Scientist: How does a binder grip a site that offers both greasy helical side chains, which need covering, and a strand edge, which needs hydrogen-bond partners? The target is a polymerase beta nucleotidyltransferase domain-containing protein from Cytophagales, and the binder is a nanobody.

The target sequence: MLQNLHSIWKKHKVQKVYLFGSYARNQQKPTSDIDFLIHHAHDFSLFDLINLQLDLEKELTINVDLISNDSVSKFLKDSINRDKILIYSQNEAFENIFSEQNKF

The starting nanobody: QVQLVESGGGVVQPGRSLRLSCAASGSISGINVMGWYRQAPGKQRELVASITLSSGSTNYADSVKGRFTISRDNSKNTMYLQMNSLKPEDTAVYYCYANEAKIGDGIVYLGPVYWGQGTQVTVSS

Predicted structure:
């Protein structure tokens, strides 16, 4: 499932993506939103983030919540930092490793 | 629940103007971004314009900048898109959208999205 998102991350030139919330804890219900923390370039606009959200919702057919964080903020909730799981990085080597993990 | 009701679409000649309206009702207290999205046949969706309600900040796609103006009536829960100097390439279904969002301290949080039904805009001679 998460491998289906690879082309979307690449299309939007996202640097890193973390999964968090109920999906990261494997506690999601059928009505749960899926939560992503997005690390992106300095010039990534609100338009870019909204377009990313809409592409993800179309692919997943699940409501998507996004947090954009250009830098580490001390105001980001501790629970997000504890739960987050790195699922994508622009690095080609990481993408290969992640793709192999999704073959379960 | 949030309901978005659109109006103002139609058929016009190139160079003419149209004004789209989007009326919001229901549980709108969390809504902080509103805007317009369009999709032409055989093309990908394009985010056209947005307004952040807390700051009044506006954004436009390059394809419409200088021709389209997004605004809000503060006494009503109504958002407008003034579309001037319309071109055939502006032909599309236009959707109003609204986001729950929190923006500040270097962080943008986008939550639930709400959609209007869409209104057809056709620019042809």
């Amino acid at each position: 499932m998460l491998q289906n998102l690879h082309s979307i991350w690449k299309k939007h030139k996202v640097q890193k993506v973390y999964l968090f919330g109920s999906y990261a804890r494997n506690q999601q219900k059928p009505t749960s939103d899926i939560d992503f923390l997005i690390h992106h370039a300095h010039d990534f606009s609100l338009f870019d983030l909204i377009n990313l959200q809409l592409d993800l919702e179309k692919e997943l057919t699940i409501n998507v919540d996004l947090i954009s964080n250009d830098s580490v903020s001390k105001f980001l909730k501790d629970s997000i930092n504890r739960d987050k799981i790195l699922i994508y990085s622009q690095n080609e080597a990481f993408e290969n490793i992640f793709s192999e993990q999704n073959k379960f | 629940q949030v309901q978005l009701v659109e109006s103002g679409g139609g058929v016009v000649q190139p160079g003419r103007s149209l004004r789209l309206s989007c009326a919001a009702s229901g549980s709108i207290s969390g809504i902080n971004v509103m805007g317009w999205y369009r999709q032409a046949p055989g093309k990908q969706r394009e985010l056209v314009a947005s307004i952040t309600l807390s700051s009044g900040s506006t954004n436009y796609a390059d394809s419409v900048k200088g021709r389209f103006t997004i605004s809000r009536d503060n006494s009503k829960n109504t958002m407008y898109l003034q579309m001037n100097s319309l071109k055939p390439e502006d032909t599309a279904v236009y959707y109003c959208y609204a986001n729950e969002a929190k923006i500040g301290d270097g962080i943008v949080y986008l939550g639930p999205v709400y959609w209007g039904q869409g209104t057809q805009v056709t620019v042809s001679s």

Colleague: Every structure and change in binding here is a prediction, not a measurement. Numbering runs sequentially along each chain, without an antibody scheme, and all mutations are in the binder.

Scientist: Does Y109S/G111K improve complementarity at the interface?

Colleague: No, predicted binding worsens greatly. In the starting CDR3 loop, Tyr109 lies against target Asp65 and Ile67 and hydrogen-bonds to the former, while the Gly111 backbone bonds to target Gln53. The mutant cannot be placed reliably. Losing the ring or crowding the loop with lysine could be responsible.

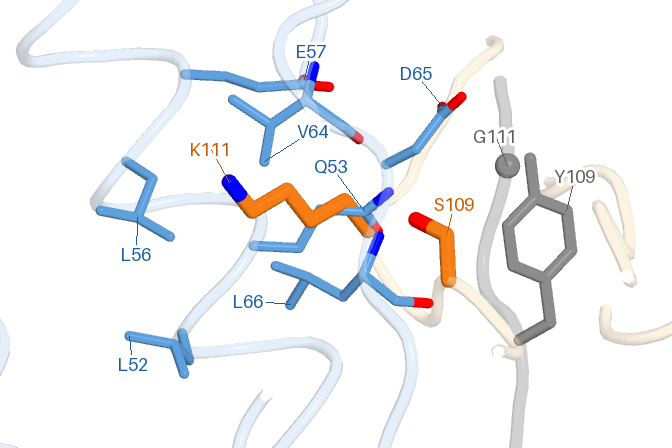
Y109S/G111K laid onto the earlier pose, with old side chains gray, new ones orange, and target residues, including Gln53 and Asp65, blue. Here and below, any dashes link polar atoms that lie close in one sampled model; some don't hold up in repeat predictions, and the text doesn't count them.

Scientist: Would you expect Y97H/L110G to loosen the binder's hold?

Colleague: Yes, the modelled hold loosens sharply. Binder Tyr97 touches target Ile50, and Leu110 nestles against target Leu49, Ile50 and Gln53 while pairing its backbone with Leu66. No dependable pose emerges, but both mutations remove hydrophobic surface that probably anchors CDR3.

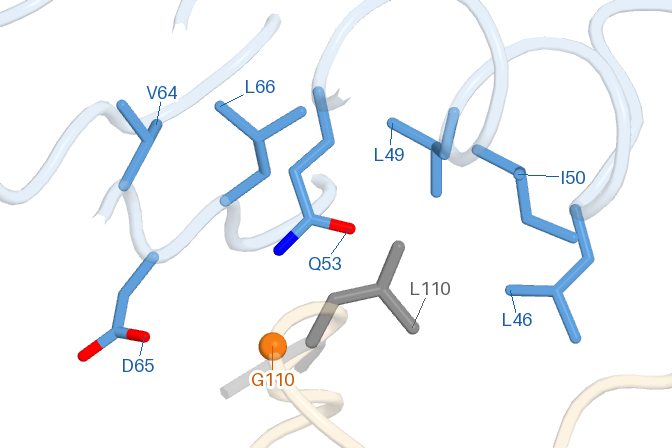
L110G near target Leu49, Ile50, Gln53 and Leu66.

Scientist: Tell me plainly whether S50L/V108T helps or harms binding.

Colleague: It helps, by prediction, and becomes the best design so far. In CDR2, Ser50 reaches only target Phe47, whereas leucine also covers Leu46 and Ile50, a plausible hydrophobic match. Binder Thr108 keeps valine's contact with target Leu49 and backbone bond to Ser68, and binder Ile103 now meets target Leu46. The two mutations' shares are unresolved.

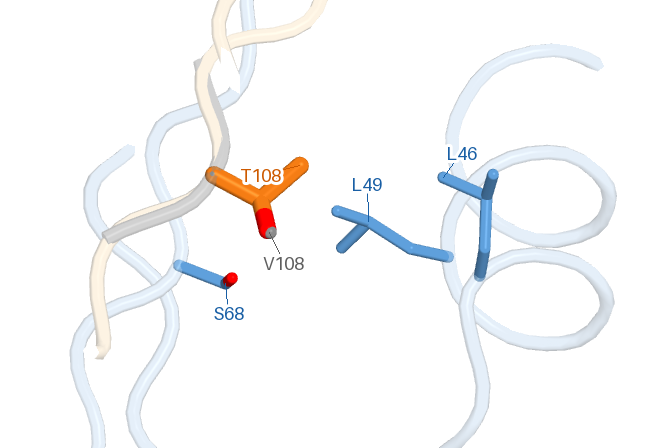
V108T beside target Leu46, Leu49 and Ser68.

Scientist: If T108Y/V113K were made, would binding suffer?

Colleague: Yes, predicted binding suffers badly. Tyrosine adds packing against target Leu46 and Ser68, while binder position 113 trades contact with target Leu54 for a salt bridge to Glu57. The ring may be too bulky, or an exposed charge pair may not repay the lost hydrophobic contact.

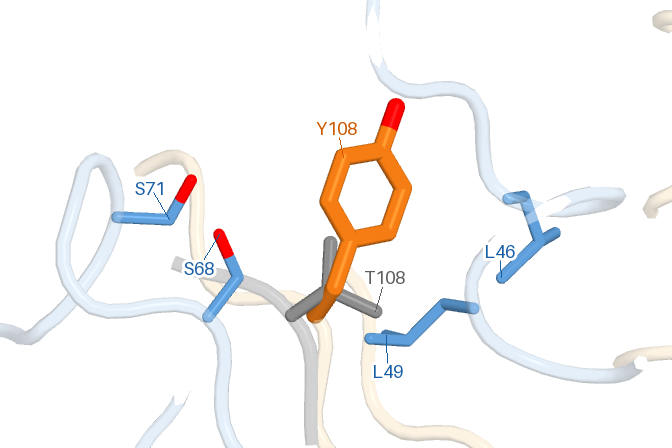
T108Y among target Leu46, Leu49, Ser68 and Ser71.

Scientist: Describe how the G30R/L50S mutant binds compared with the best design so far.

Colleague: It is predicted to bind more weakly. Position 30, in CDR1, has no lasting target contact either way. Serine at binder position 50 keeps target Phe47 but gives up Leu46 and Ile50, making that reversion the likelier cause.

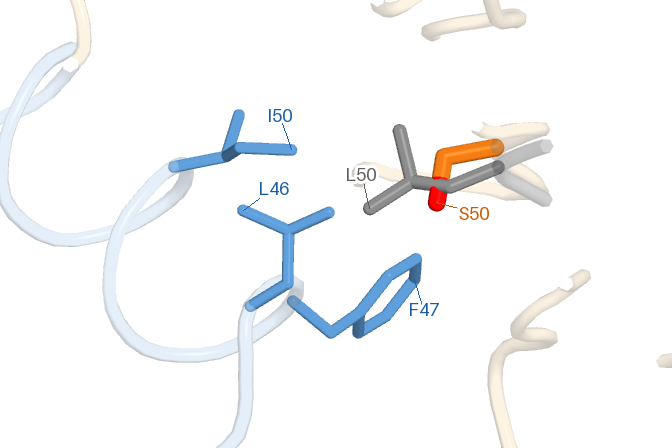
L50S facing target Leu46, Phe47 and Ile50.

Scientist: What outcome would you anticipate from N59V/G111S?

Colleague: A steep decline in computed binding. Beforehand, binder Asn59 rests on target Phe47 and Gly111 bonds to target Gln53. Afterward, the pose is too uncertain to read. Glycine's backbone freedom may suit this loop, though neither mutation is isolated.

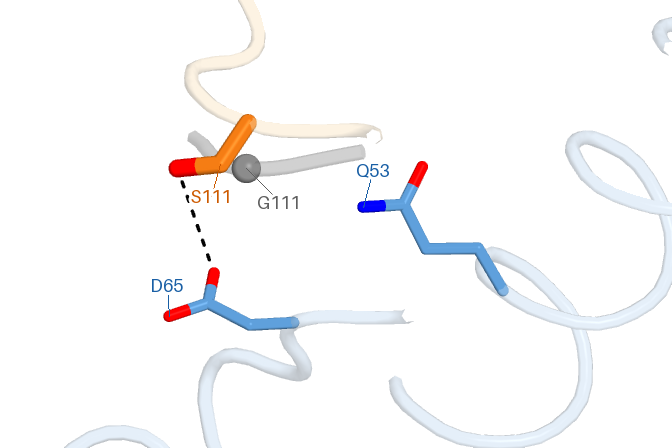
G111S near target Gln53 and Asp65.

Scientist: Does Y109R/L110R make the interface more complementary?

Colleague: No, predicted binding is far worse. The binder's tyrosine covers target Asp65 and Ile67, and its leucine meets target Leu49 and Ile50. The mutant has no trustworthy placement. Arginine might suit an aspartate, but burying charge in the leucine's greasy seat is probably costly.

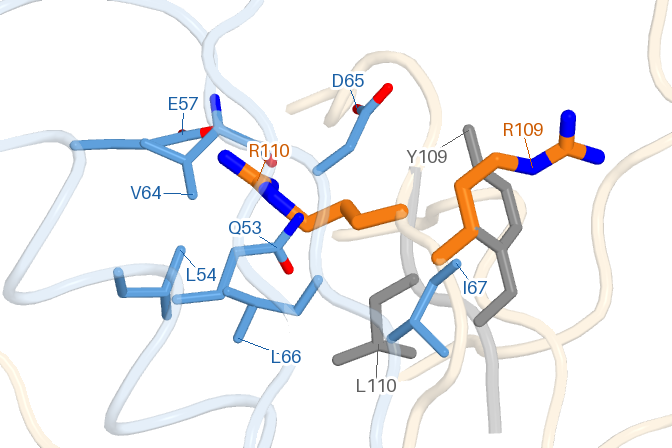
Y109R/L110R laid onto the earlier pose, near target Gln53, Glu57, Asp65 and Ile67.

Scientist: Would E100D/T108Y loosen the hold?

Colleague: Yes, it loosens greatly in the prediction. Binder position 100 makes no steady contact before or after. Tyr108 again spreads onto target Leu46, and here binder Ile103 loses that partner. Two poor mutants sharing this tyrosine suggest that its extra contacts come with a bad fit.

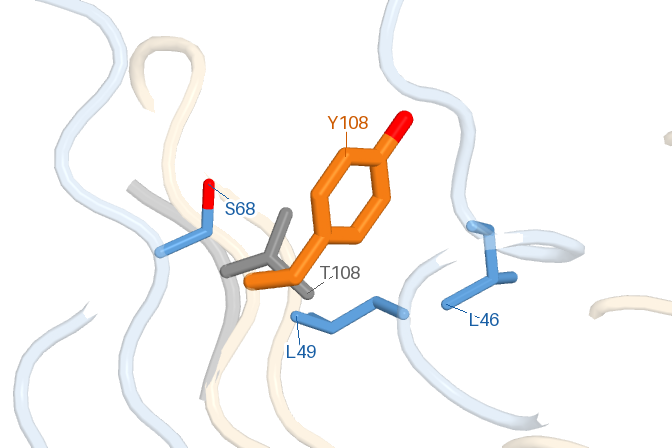
T108Y with target Leu46, Leu49 and Ser68.

Scientist: Plainly, does T108E/G111P help or harm?

Colleague: It harms predicted binding severely. The original binder residues make backbone bonds to target Ser68 and Gln53, and the mutant yields no credible pose. Proline restricts the backbone and lacks an amide hydrogen, while glutamate brings charge toward target Leu49. Either could unseat the loop.

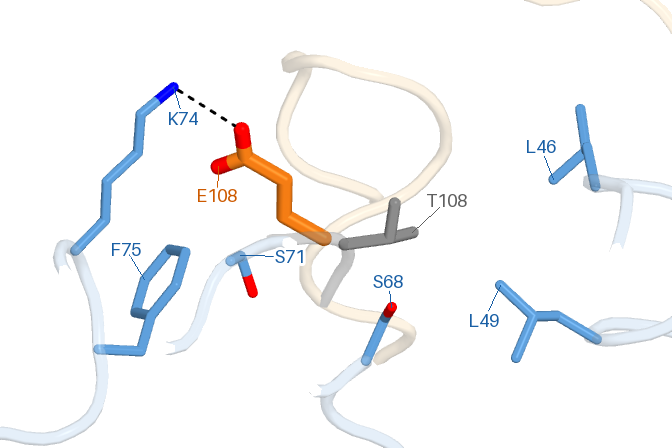
T108E near target Leu49, Ser68, Ser71 and Lys74.

Scientist: Would binding suffer with P112R?

Colleague: No, predicted binding actually improves, and this is now the best design so far. Binder Pro112 only grazes target Asp65, whereas arginine forms a salt bridge with target Asp33 and lies against Asn63. A long, positive side chain seems to suit this polar, acidic patch.

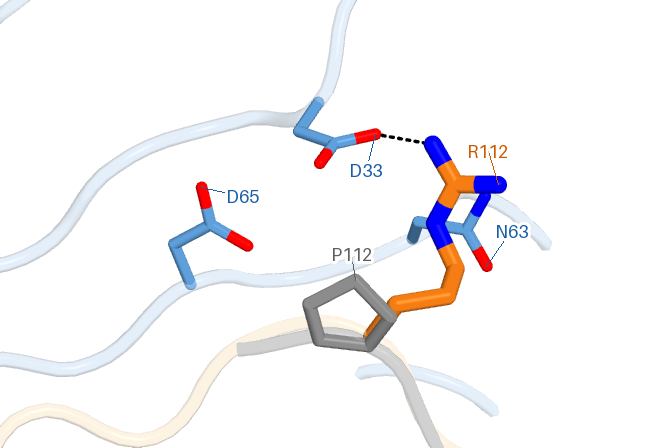
P112R with target Asp33, Asn63 and Asp65.

Scientist: How does the L110F mutant compare with that design?

Colleague: It binds far more weakly in the model. Phenylalanine keeps the backbone bond to target Leu66, but exchanges contact with Gln53 for Leu46. Binder Gly106 loses its backbone bond to target Asp70, while binder Ile107 picks up target Ser71. I infer that the larger ring displaces the loop, so hydrophobicity alone is insufficient.

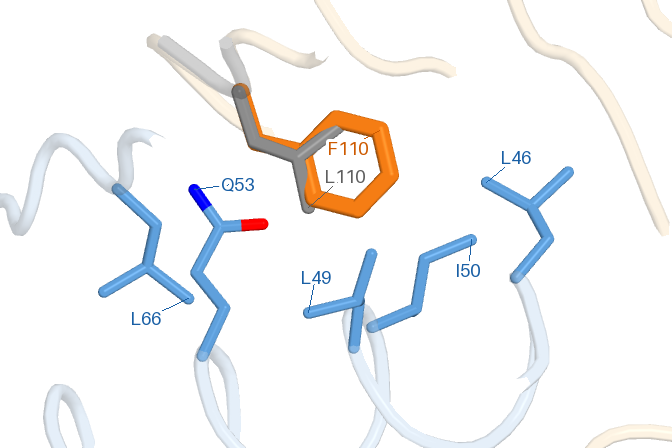
L110F among target Leu46, Leu49, Ile50, Gln53 and Leu66.

Scientist: What would you anticipate from T108S/Y109F?

Colleague: A decline in predicted binding. Serine keeps the backbone bond to target Ser68 but, lacking threonine's methyl, leaves Leu49. Phenylalanine still covers target Asp65 and Ile67. Binder Ile103, Gly106 and Ile107 also lose contacts, suggesting a less settled loop, though either mutation could contribute.

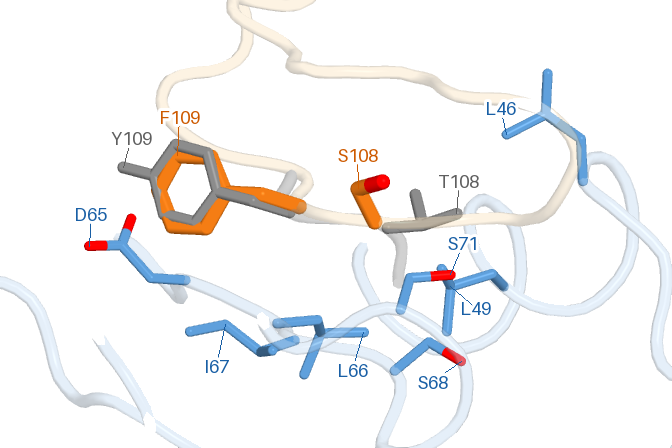
T108S/Y109F beside target Leu49, Asp65, Ile67 and Ser68.

Scientist: Does T52Y/V113F improve the fit to the target?

Colleague: No, computed binding worsens greatly. Binder Tyr52 presses on target Leu46, which threonine only brushes, and Phe113 extends beyond valine's partner, target Leu54, to Gln53 and Glu57. Binder Arg45 gains target Leu54, while binder Ile103 loses target Leu46. These mostly added contacts do not explain the drop.

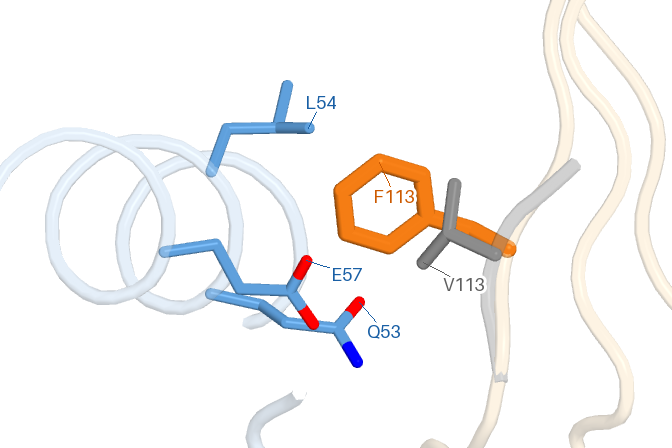
V113F facing target Gln53, Leu54 and Glu57.

Scientist: Would you expect I103L/T108V to loosen the hold?

Colleague: No, the predicted hold tightens, making this the best design so far. Binder Leu103 still touches target Leu46. Val108 leaves target Leu49 to rest against Ser68 and Asp70, keeping its backbone bond to Ser68 and adding one to Ser71. Binder Gly106 switches backbone partners from target Asp70 to Val72 and Ser73, and binder Ile107 moves from target Ser73 to Leu76. Together, the mutations appear to reseat the loop.

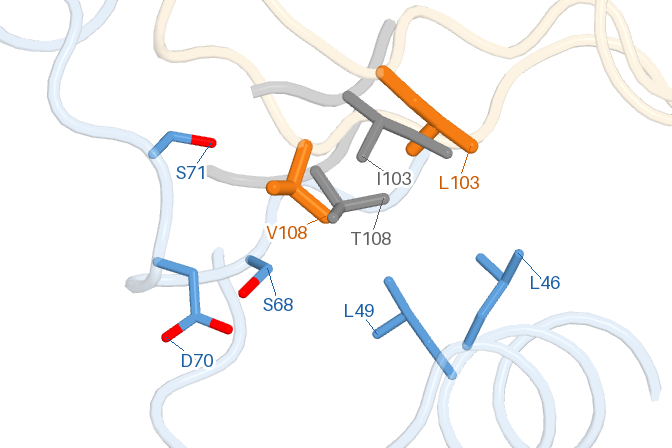
I103L/T108V with target Leu46, Ser68, Asp70 and Ser71.

Scientist: Tell me whether Y97S helps or harms.

Colleague: It harms predicted binding. Binder Tyr97 spans target Ile50 and Leu54, which serine cannot reach. Although binder Val108 regains target Leu49, Gly106 and Ile107 in the binder lose their new contacts. The ring probably both covers the helix and supports the loop.

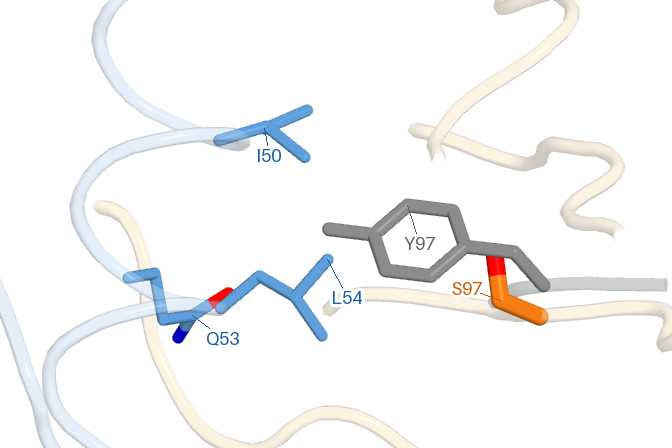
Y97S opposite target Ile50, Gln53 and Leu54.

Scientist: If V108D/G111H were made, would binding suffer?

Colleague: Yes, it is expected to suffer. Binder Asp108 retains only the backbone bond to target Ser68, and may be repelled by Asp70. Binder His111 keeps the bond to target Gln53 and adds one to Asp65, so glycine is not essential for docking. However, binder Tyr109 loses packing against that aspartate, and Gly106 loses its backbone bonds.

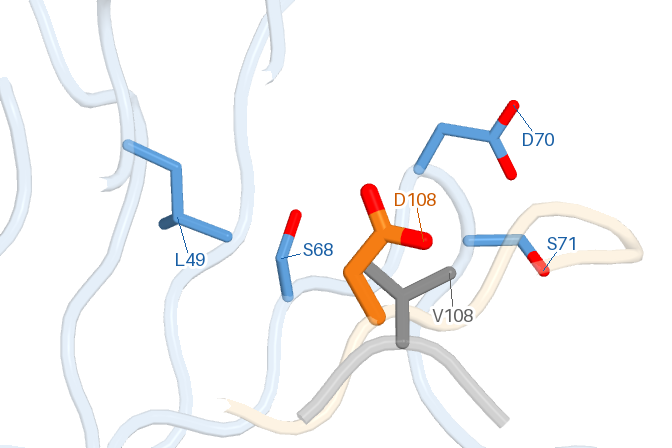
V108D near target Leu49, Ser68, Asp70 and Ser71.

Scientist: Describe how V108T/R112P binds relative to the best design so far.

Colleague: Far more weakly, by prediction. Threonine returns to target Leu49, leaving Asp70 and Ser71, and binder Gly106 detaches from target Val72 and Ser73. Proline gives up arginine's contact with target Asn63 and scarcely reaches Asp65. Both reversions plausibly contribute.

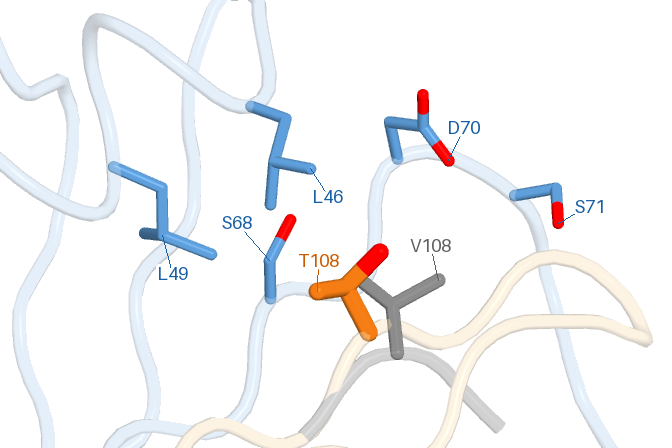
V108T beside target Leu49, Ser68, Asp70 and Ser71.

Scientist: What outcome would you expect for Y97Q/L110I?

Colleague: A decline in modelled binding. Glutamine only skims target Ile50 and Leu54, which tyrosine covers. Isoleucine keeps the bond to target Leu66 but, like phenylalanine, swaps Gln53 for Leu46. Binder Gly106 and Ile107 lose contacts too. The missing ring or the altered branching could be responsible.

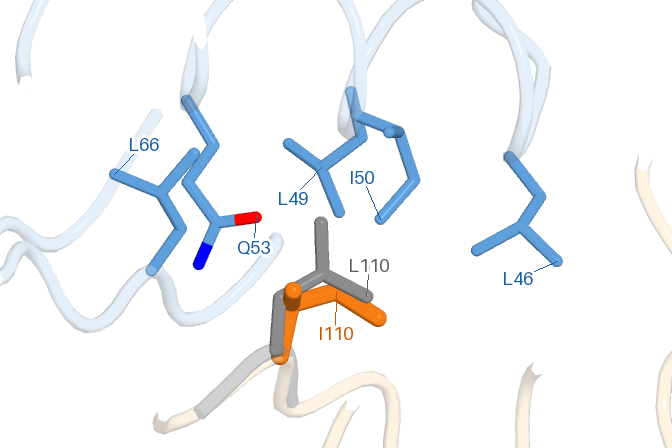
L110I among target Leu46, Leu49, Ile50, Gln53 and Leu66.

Scientist: Does N59R/Y97K improve complementarity?

Colleague: No, predicted binding worsens. Arginine hardly meets target Phe47, where asparagine sits closely, and lysine makes only glancing contact with target Ile50 and Leu54. Binder Leu50 loses target Leu46, and binder Gly106 loses its backbone bonds. Flexible, charged side chains seem poorly matched to this hydrophobic face.

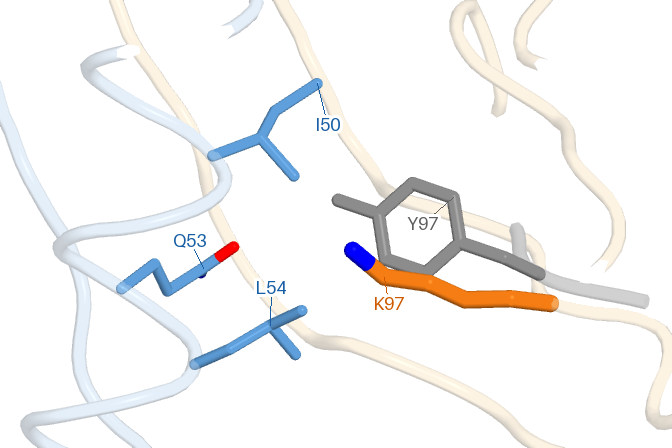
Y97K opposite target Ile50, Gln53 and Leu54.

Scientist: Which design is best overall?

Colleague: The one carrying S50L/I103L/P112R, with position 108 back at valine. It is predicted to bind far better than the start, with a confidently modelled interface.

Its sequence: QVQLVESGGGVVQPGRSLRLSCAASGSISGINVMGWYRQAPGKQRELVALITLSSGSTNYADSVKGRFTISRDNSKNTMYLQMNSLKPEDTAVYYCYANEAKLGDGIVYLGRVYWGQGTQVTVSS

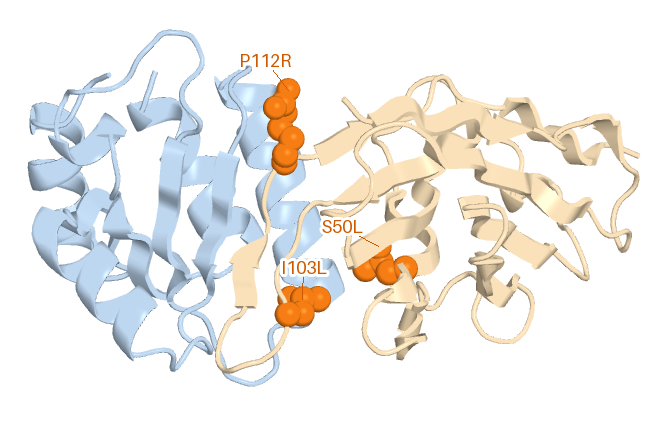
The whole final complex, with the target pale blue, the binder pale orange and the S50L/I103L/P112R side chains as orange spheres.

Scientist: So what does this target want from a binder?

Colleague: The predictions favor hydrophobic cover for target Leu46, Phe47, Ile50 and Leu54, supplied by binder Leu47, Leu50, Tyr97, Leu103, Val113 and Trp115. They also favor CDR3 backbone pairing: Leu110 with target Leu66, Val108 with target Ser68, and Gly106 with target Val72 and Ser73.

Along that loop, the preferred side chains are leucine at 110, compact valine at 108, and tyrosine at 109 over target Asp65 and Ile67. Binder Asn99 and Gly111 hydrogen-bond to target Gln53, and glycine looks safest at 111, though it never changes alone. Arginine is favored over proline at binder position 112, where it finally rests on target Asn63 without the earlier salt bridge.

The predictions argue against aromatic bulk at binder positions 108 and 110, charge at 97, 108 or 110, and removing the ring at 97, although much of that evidence comes from paired mutations. Added contacts seem worthwhile only when the loop stays well seated.